# Nanobody mutations against a Micrococcales permease

The nanobody covered a surface of a Micrococcales permease where loops rich in tyrosine, leucine and acidic residues lay beside a stretch of strand. All structures and outcomes here were computed, and only experiments could confirm them.

Target sequence: MFDQAAVRITASTGLTLEFEQSFPYGPDDPYVSGMLVRAVGDHLQVEQRIILSLGSGGLSAFLYGLYDEFRGWAGERTWQSLEDELRVVARHDGHVHLRWEVTNRPYDDDSWTFSTTTHHGAGEDLRRIADAFHALLDTST

Starting nanobody: QVQLQESGGGLVQPGGSLRLSCAASGSVSSLALTGWYRQPPGKQREWVATIFRDGFLNYADSVKGRFAISRDNAKNTVYLQMNDLKPEDTAVYYCNALRRREFSWGQGTQVTVSS

Predicted starting complex, target first:
């Protein structure tokens, strides 16, 4: 069902974030969508399901918004998934820095959080990422 | 687990209106989503409408323009306003909510649209 379509982002350290669409409550629930995120690096593998509200849950729109402000912004811009399993924090200092925070069971006392930062050109590099999430999550099922 | 209780069902003539309520045992502002489903006689349960924590709304095509979902955080209640009711809207209506990756369901309230 979910073979081959993915968004892949590689950090300068070689760590790879891979996102693919999932249907956490089955394909018959058209209003709760999701992603499966995998982080893979040397001696590290993290996998977490992300619950989204509609399509990308606003993630692609958030990234397009960052592209629209390619000249820069002050402070941080933040997006988070419906159940907070994924949070993206963006900073701009000439380039765009995306901090990806992945948390299992965010409301439980024994949850864990993994985070990594990726670096992108503010213009077309960022727009290509936004396009990729739009294509992954906003296509029909 | 959040506890949900529907109310407001009843018998109504075609073209009439009803407002269903879904009262929650906890804060509705903390629920990831709240939705309405219905089960017509002899059929499988079908989705009607959803309100998400971030305020997005969505509706099944069969009810768009006639039904409206809303949330009152102060009363911990989600509503389904049903207008221009038709005989095919006859069903048991259930609310559900998603909290911490688990759905909870109410017991249902009967809506009958009959002349």
């Amino acid at each position: 069902m979910f073979d081959q379509a993915a968004v892949r982002i590689t950090a300068s350290t070689g760590l790879t974030l891979e996102f693919e669409q999932s249907f956490p409550y089955g394909p018959d629930d058209p209003y709760v969508s999701g992603m499966l995120v995998r982080a893979v690096g040397d001696h590290l593998q993290v996998e977490q399901r992300i619950i989204l509200s509609l399509g990308s849950g606003g993630l692609s729109a958030f990234l397009y918004g960052l592209y629209d402000e390619f000249r820069g912004w002050a402070g941080e811009r933040t997006w988070q998934s419906l159940e907070d399993e994924l949070r993206v924090v963006a900073r701009h200092d000439g380039h765009v820095h995306l901090r990806w925070e992945v948390t299992n069971r965010p409301y439980d006392d024994d949850s864990w959080t993994f985070s990594t930062t990726t670096h992108h050109g503010a213009g077309e590099d960022l727009r290509r990422i936004a396009d990729a999430f739009h294509a992954l999550l906003d296509t029909s099922t | 687990q959040v506890q949900l209780q529907e109310s407001g069902g009843g018998l109504v003539q075609p073209g009439g209106s009803l407002r269903l309520s879904c009262a929650a045992s906890g804060s509705v502002s903390s629920l990831a989503l709240t939705g309405w489903y219905r089960q017509p006689p002899g059929k499988q349960r079908e989705w009607v409408a959803t309100i998400f924590r971030d305020g997005f709304l969505n509706y099944a095509d069969s009810v768009k323009g006639r039904f409206a979902i809303s949330r009152d955080n102060a009363k911990n209640t989600v509503y389904l306003q049903m207008n221009d009711l038709k005989p095919e809207d006859t069903a048991v209506y259930y609310c559900n909510a998603l909290r911490r990756r688990e759905f909870s369901w109410g017991q249902g309230t009967q809506v009958t649209v009959s002349s």

Numbering runs sequentially along each chain, not by an antibody scheme. Residues belong to the nanobody unless marked as the target's. Each round was compared with the working design, the best so far.

## Round 1: arginine 53 to leucine, leucine 98 to tyrosine

Arg53 in CDR2 lay against target Leu82 and hydrogen-bonded to its backbone, while Leu98 in CDR3 touched target Tyr25. The variant ranked lower and could not be placed reliably. Leucine cannot make that side-chain hydrogen bond, but either mutation could have been responsible.

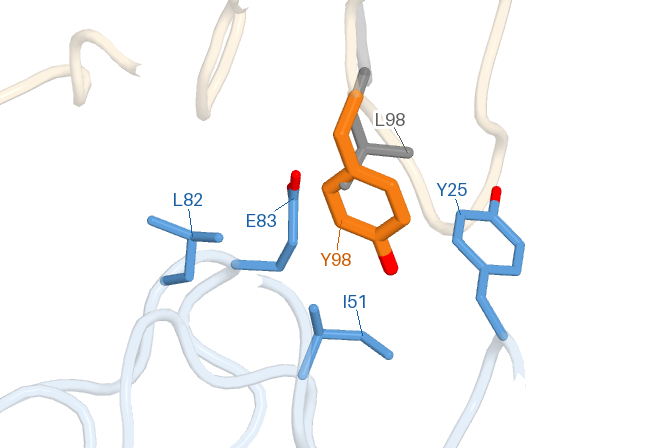
Leucine 98 to tyrosine near target Tyr25 and Leu82, with the old side chain gray, the new orange and target residues blue. Each close-up shows one of several predicted models, with close polar atoms joined by dashes; the description keeps to bonds found in a majority of the models.

## Round 2: leucine 98 to aspartate, arginine 99 to asparagine

Leu98 rested on target Tyr25, and Arg99 only grazed target Glu83. This pair scored below the working design, with no dependable pose. A carboxylate may have been poorly suited to packing against an aromatic ring.

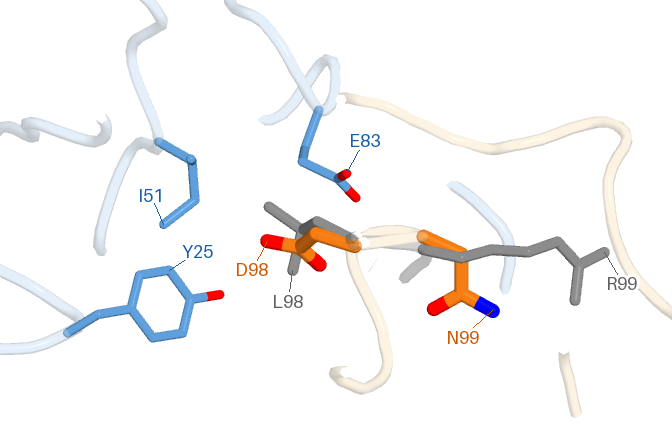
Leucine 98 to aspartate and arginine 99 to asparagine, overlaid on the earlier pose near target Tyr25 and Glu83.

## Round 3: phenylalanine 52 to tryptophan, phenylalanine 56 to methionine, arginine 99 to asparagine

In CDR2, Phe52 contacted target Tyr31, Ser53, Leu54 and Leu82, and Phe56 met target Leu54. Arg99 was peripheral. The combination was predicted to be damaging. Its placement was uncertain, so contacts could not explain why.

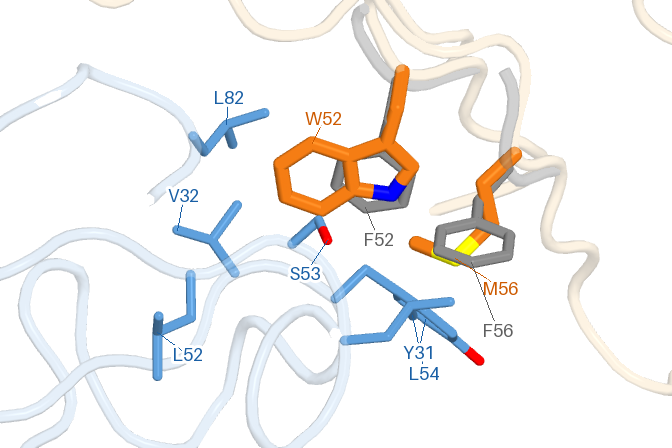
Phenylalanine 52 to tryptophan and phenylalanine 56 to methionine, overlaid on the earlier pose near target Tyr31 and Leu54.

## Round 4: arginine 53 to tyrosine

Arg53, bonded to the backbone of target Leu82, was now changed alone, and the design ranked lower. No reliable pose emerged, though a rigid ring may have fitted less well than flexible arginine.

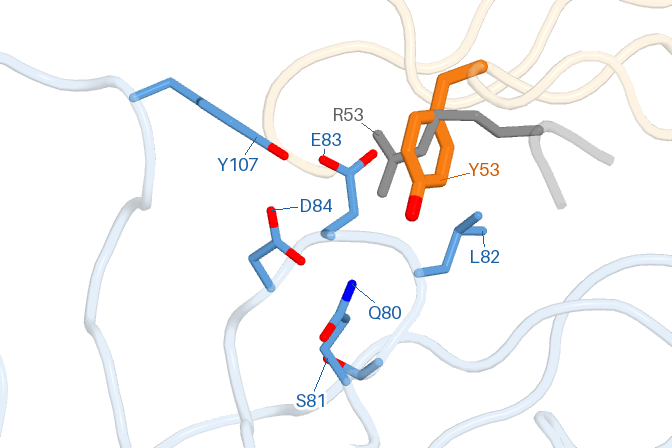
Arginine 53 to tyrosine near target Leu82, Glu83 and Asp84.

## Round 5: phenylalanine 52 to tyrosine

Phe52 sat among target Tyr31, Ser53, Leu54 and Leu82. With a hydroxyl added, the modelled interface improved, and this became the working design. Tyr52 kept those contacts and hydrogen-bonded to the backbone of target Tyr31, the likely source of the gain.

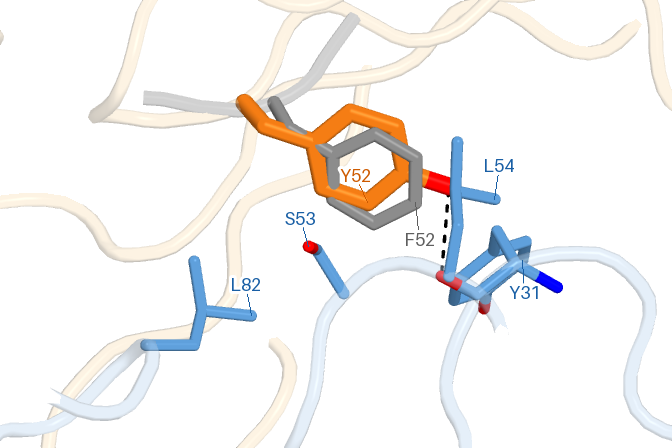
Phenylalanine 52 to tyrosine among target Tyr31, Ser53, Leu54 and Leu82.

## Round 6: tyrosine 52 to leucine, phenylalanine 56 to glutamate, phenylalanine 103 to lysine

Tyr52 held its new hydrogen bond, Phe56 brushed target Ser53, and Phe103 in CDR3 touched target Tyr25 and Tyr31. The variant scored above the working design and replaced it.

Lys103 stayed against target Tyr25 and formed a salt bridge with target Asp29, which also accepted a hydrogen bond from framework Tyr37. Thr50 and Asn58 gained contacts with target Tyr31. These additions apparently outweighed the losses: Leu52 touched only target Tyr31, Glu56 had no stable partner, and Arg53 released target Leu82.

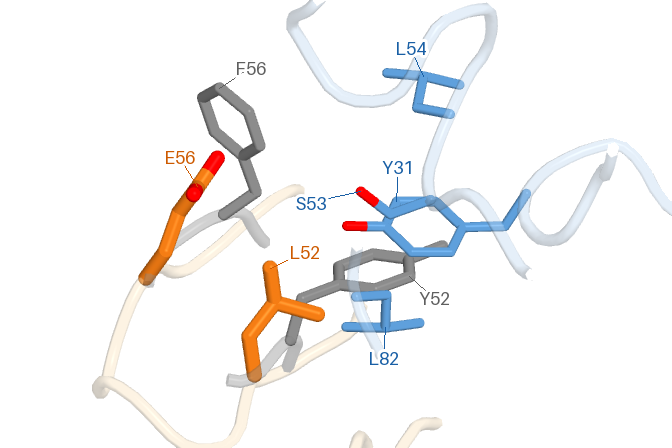
Tyrosine 52 to leucine and phenylalanine 56 to glutamate near target Tyr31 and Leu54.

## Round 7: threonine 50 to arginine, arginine 99 to asparagine

Thr50 in CDR2 lay against target Tyr31, whereas Arg99 hardly reached target Glu83. The result ranked far lower and had no trustworthy pose. Arg50 may have crowded the interface, although Asn99 had also appeared in two earlier setbacks.

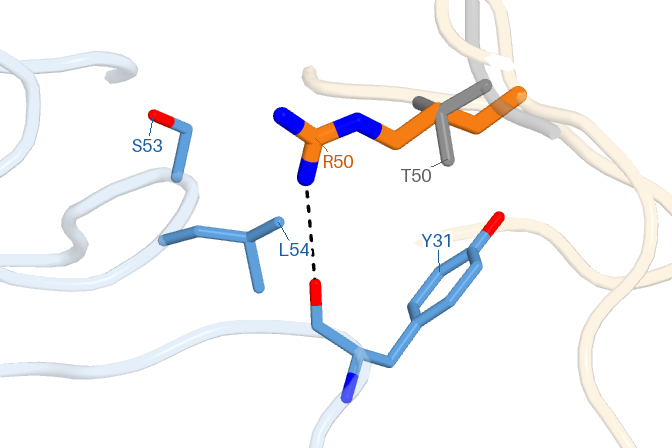
Threonine 50 to arginine near target Tyr31, Ser53 and Leu54.

## Round 8: leucine 98 to isoleucine

Leu98 contacted target Tyr25. Its isomer was predicted to be tolerated, ranking about level, and was not kept. Ile98 additionally reached target Val32, with no evident benefit.

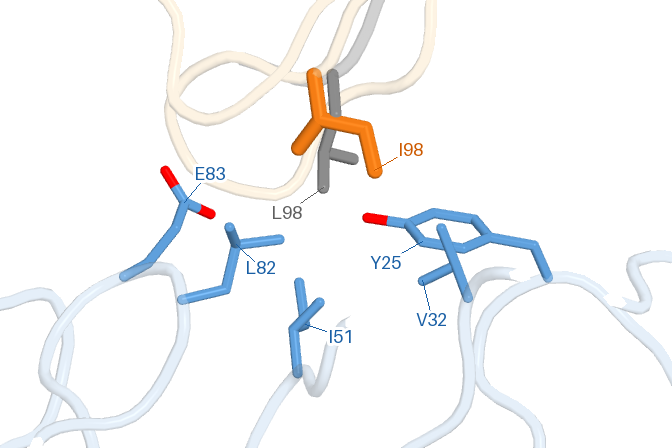
Leucine 98 to isoleucine near target Tyr25 and Val32.

## Round 9: leucine 33 to tryptophan, glutamate 102 to arginine

Leu33 in CDR1 touched target Tyr31 and Leu82, and Glu102 in CDR3 skimmed target Tyr25. The modelled interface improved greatly, and both mutations were carried forward.

Trp33 extended the contact to target Val32, Ser53 and Leu54. Framework Arg45 gained a salt bridge with target Asp28 and a hydrogen bond to its backbone, while Thr50 and Asn58 left target Tyr31. The broad indole probably covered this largely hydrophobic patch better. Arg102 made little contact, but its charge may have suited the acidic surface.

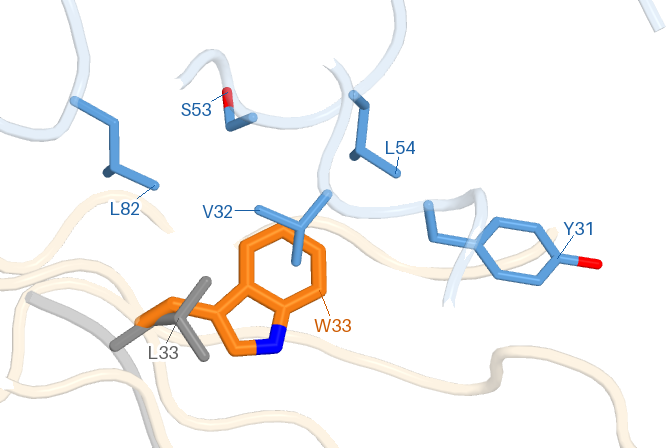
Leucine 33 to tryptophan near target Tyr31, Val32 and Leu54.

## Round 10: leucine 52 to isoleucine, asparagine 58 to serine, arginine 101 to lysine

Leu52 now touched target Ser53 and Leu82, and Asn58 met target Leu54. Arg101 in CDR3 bonded through its backbone to target Tyr25 and Glu83, lay on target Ile51 and paired with target Glu85. The ranking hardly moved, so the working design stayed. Lys101 preserved those interactions, and thinner packing at positions 52 and 58 was perhaps offset by Arg53 regaining its bond to target Leu82.

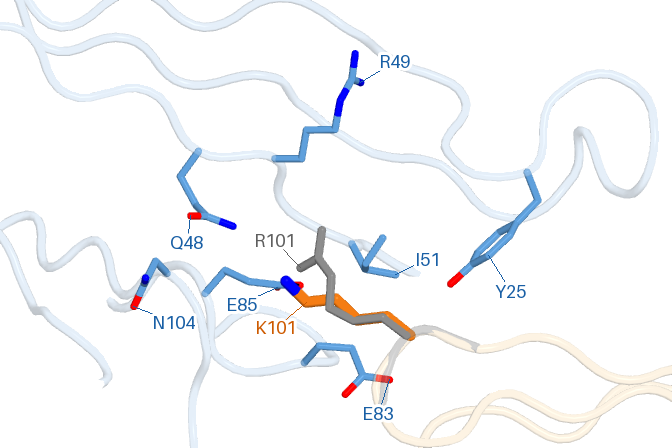
Arginine 101 to lysine near target Ile51, Glu83 and Glu85.

## Round 11: leucine 98 to isoleucine, arginine 99 to histidine

Leu98 contacted target Tyr25 and Glu83, and Arg99 just brushed the latter. Together the mutations were predicted to be advantageous, and both were kept.

Ile98 met target Tyr25 and Val32, while His99 remained marginal. Ala32 and the Arg100 backbone engaged target Glu83, and Arg53 traded its salt bridge there for a bond to the backbone of target Leu82. Since Ile98 alone had been neutral, the gain may have depended on His99 or on the mutations adopted in between.

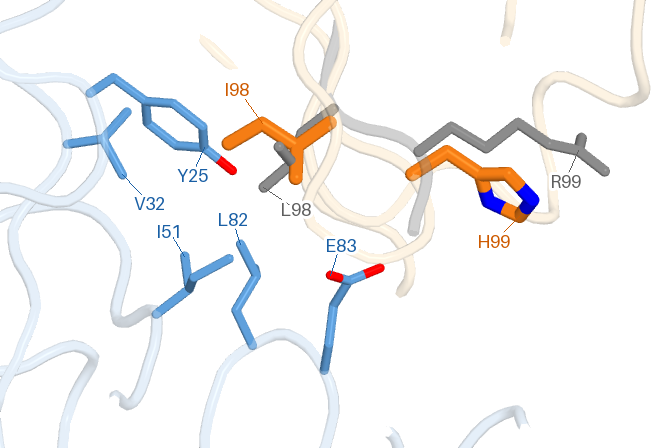
Leucine 98 to isoleucine and arginine 99 to histidine near target Tyr25, Val32 and Glu83.

## Round 12: isoleucine 98 to leucine, arginine 101 to lysine

Ile98 touched target Tyr25 and Val32, and Arg101 reached target Glu85 and the backbone of target Arg49. The modelled interface deteriorated sharply. Leu98 lost target Val32, and Lys101 kept its bonds but sat near the like charge of target Arg49. Arg45 and Arg53 lost their bonds to target Asp28 and Leu82, respectively. Lysine had been tolerated in round 10, so these wider losses may have mattered more.

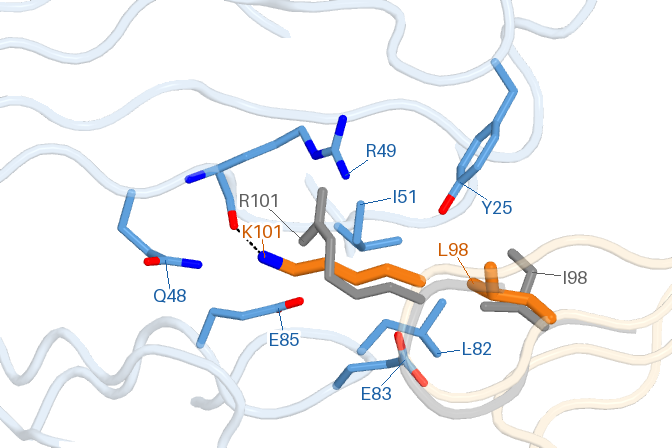
Isoleucine 98 to leucine and arginine 101 to lysine near target Tyr25, Arg49 and Glu85.

## Round 13: tryptophan 33 to isoleucine, arginine 101 to asparagine

Trp33 covered target Val32, Ser53 and Leu54, while Arg101 paired with target Glu85. The variant scored far below the working design. Ile33 touched only target Val32 and Leu82, Asn101 lacked the salt bridge, and Arg45 released target Asp28. Lost bulk and lost charge may both have contributed.

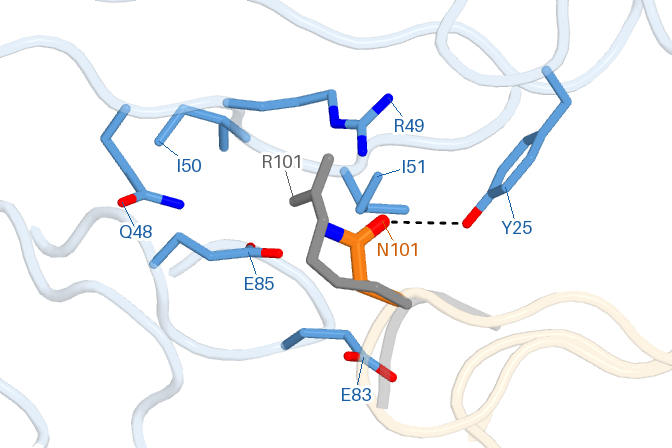
Arginine 101 to asparagine near target Arg49, Ile51 and Glu85.

## Round 14: arginine 101 to lysine, lysine 103 to arginine

Arg101 formed a salt bridge with target Glu85, as did Lys103 with target Asp28 and Asp29. The exchange was predicted to be very damaging. Lys101 kept its bridge, but Arg103 paired only with target Asp29. Arg45 also lost target Asp28, and Asn96 its bond to target Asp29, suggesting that this acidic loop was sensitive to shape as well as charge.

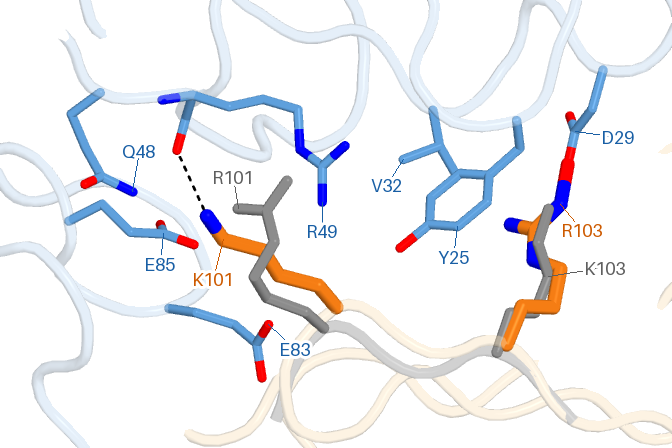
Arginine 101 to lysine and lysine 103 to arginine near target Asp29 and Glu85.

## Round 15: leucine 52 to isoleucine, histidine 99 to lysine

Leu52 lay against target Ser53 and Leu82, and His99 grazed target Glu83. The variant ranked about level and was not adopted. Ile52 lost target Ser53, possibly balanced by a new salt bridge from Arg53 to target Asp84.

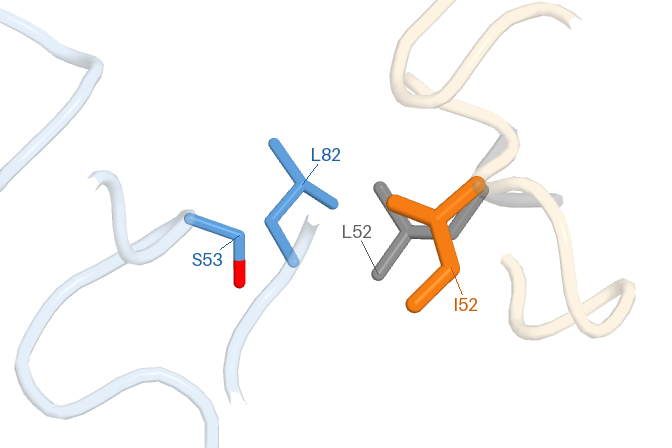
Leucine 52 to isoleucine near target Ser53 and Leu82.

## Round 16: alanine 32 to glycine, isoleucine 98 to aspartate, arginine 102 to tyrosine

Ala32 in CDR1 touched target Leu82 and Glu83, Ile98 met target Tyr25 and Val32, and Arg102 was peripheral. This design ranked much lower, and its pose was unresolved. As in round 2, aspartate may have disrupted nonpolar packing, though it was never tested alone.

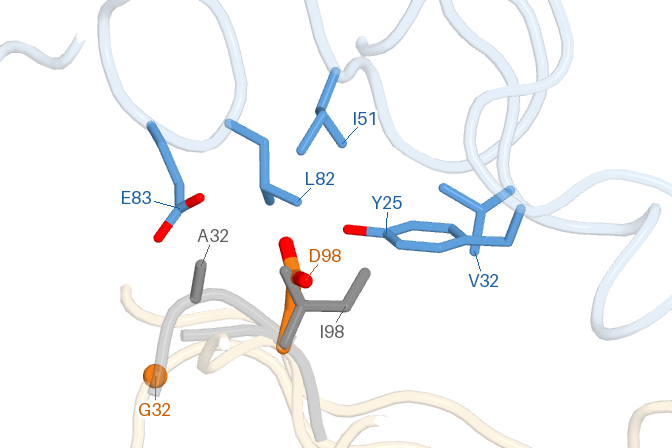
Alanine 32 to glycine and isoleucine 98 to aspartate, overlaid on the earlier pose near target Tyr25, Val32 and Leu82.

## The resulting design and what the target favored

The round 11 design was the best overall and ranked far higher than the start. It carried Trp33, Leu52, Glu56, Ile98, His99, Arg102 and Lys103.

Final nanobody: QVQLQESGGGLVQPGGSLRLSCAASGSVSSLAWTGWYRQPPGKQREWVATILRDGELNYADSVKGRFAISRDNAKNTVYLQMNDLKPEDTAVYYCNAIHRRRKSWGQGTQVTVSS

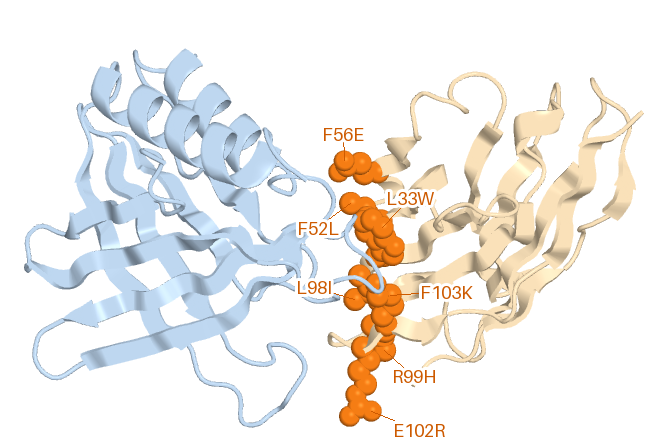
The final complex, with the target pale blue, the nanobody pale orange and side chains changed from the start as orange spheres.

The predictions favored hydrophobic packing combined with positive charges facing the acidic loops. For packing, that meant a large aromatic at position 33 over target Val32, Ser53 and Leu54, and a branched aliphatic at 98 against target Tyr25. For charge, it meant Arg45 and Lys103 at the target's Asp28–Asp29 loop, and Arg101 at target Glu85, with its backbone bonded to target Tyr25 and Glu83. Arginine was also preferred at 53, beside target Leu82, while positions 52 and 99 accepted some variety.

The predictions argued against aspartate at 98, arginine at 50, asparagine at 99, shrinking 33 and 101 together, and changes that cost Arg45 its hold on target Asp28. Most of these preferences came from combined mutations, so individual contributions remained uncertain.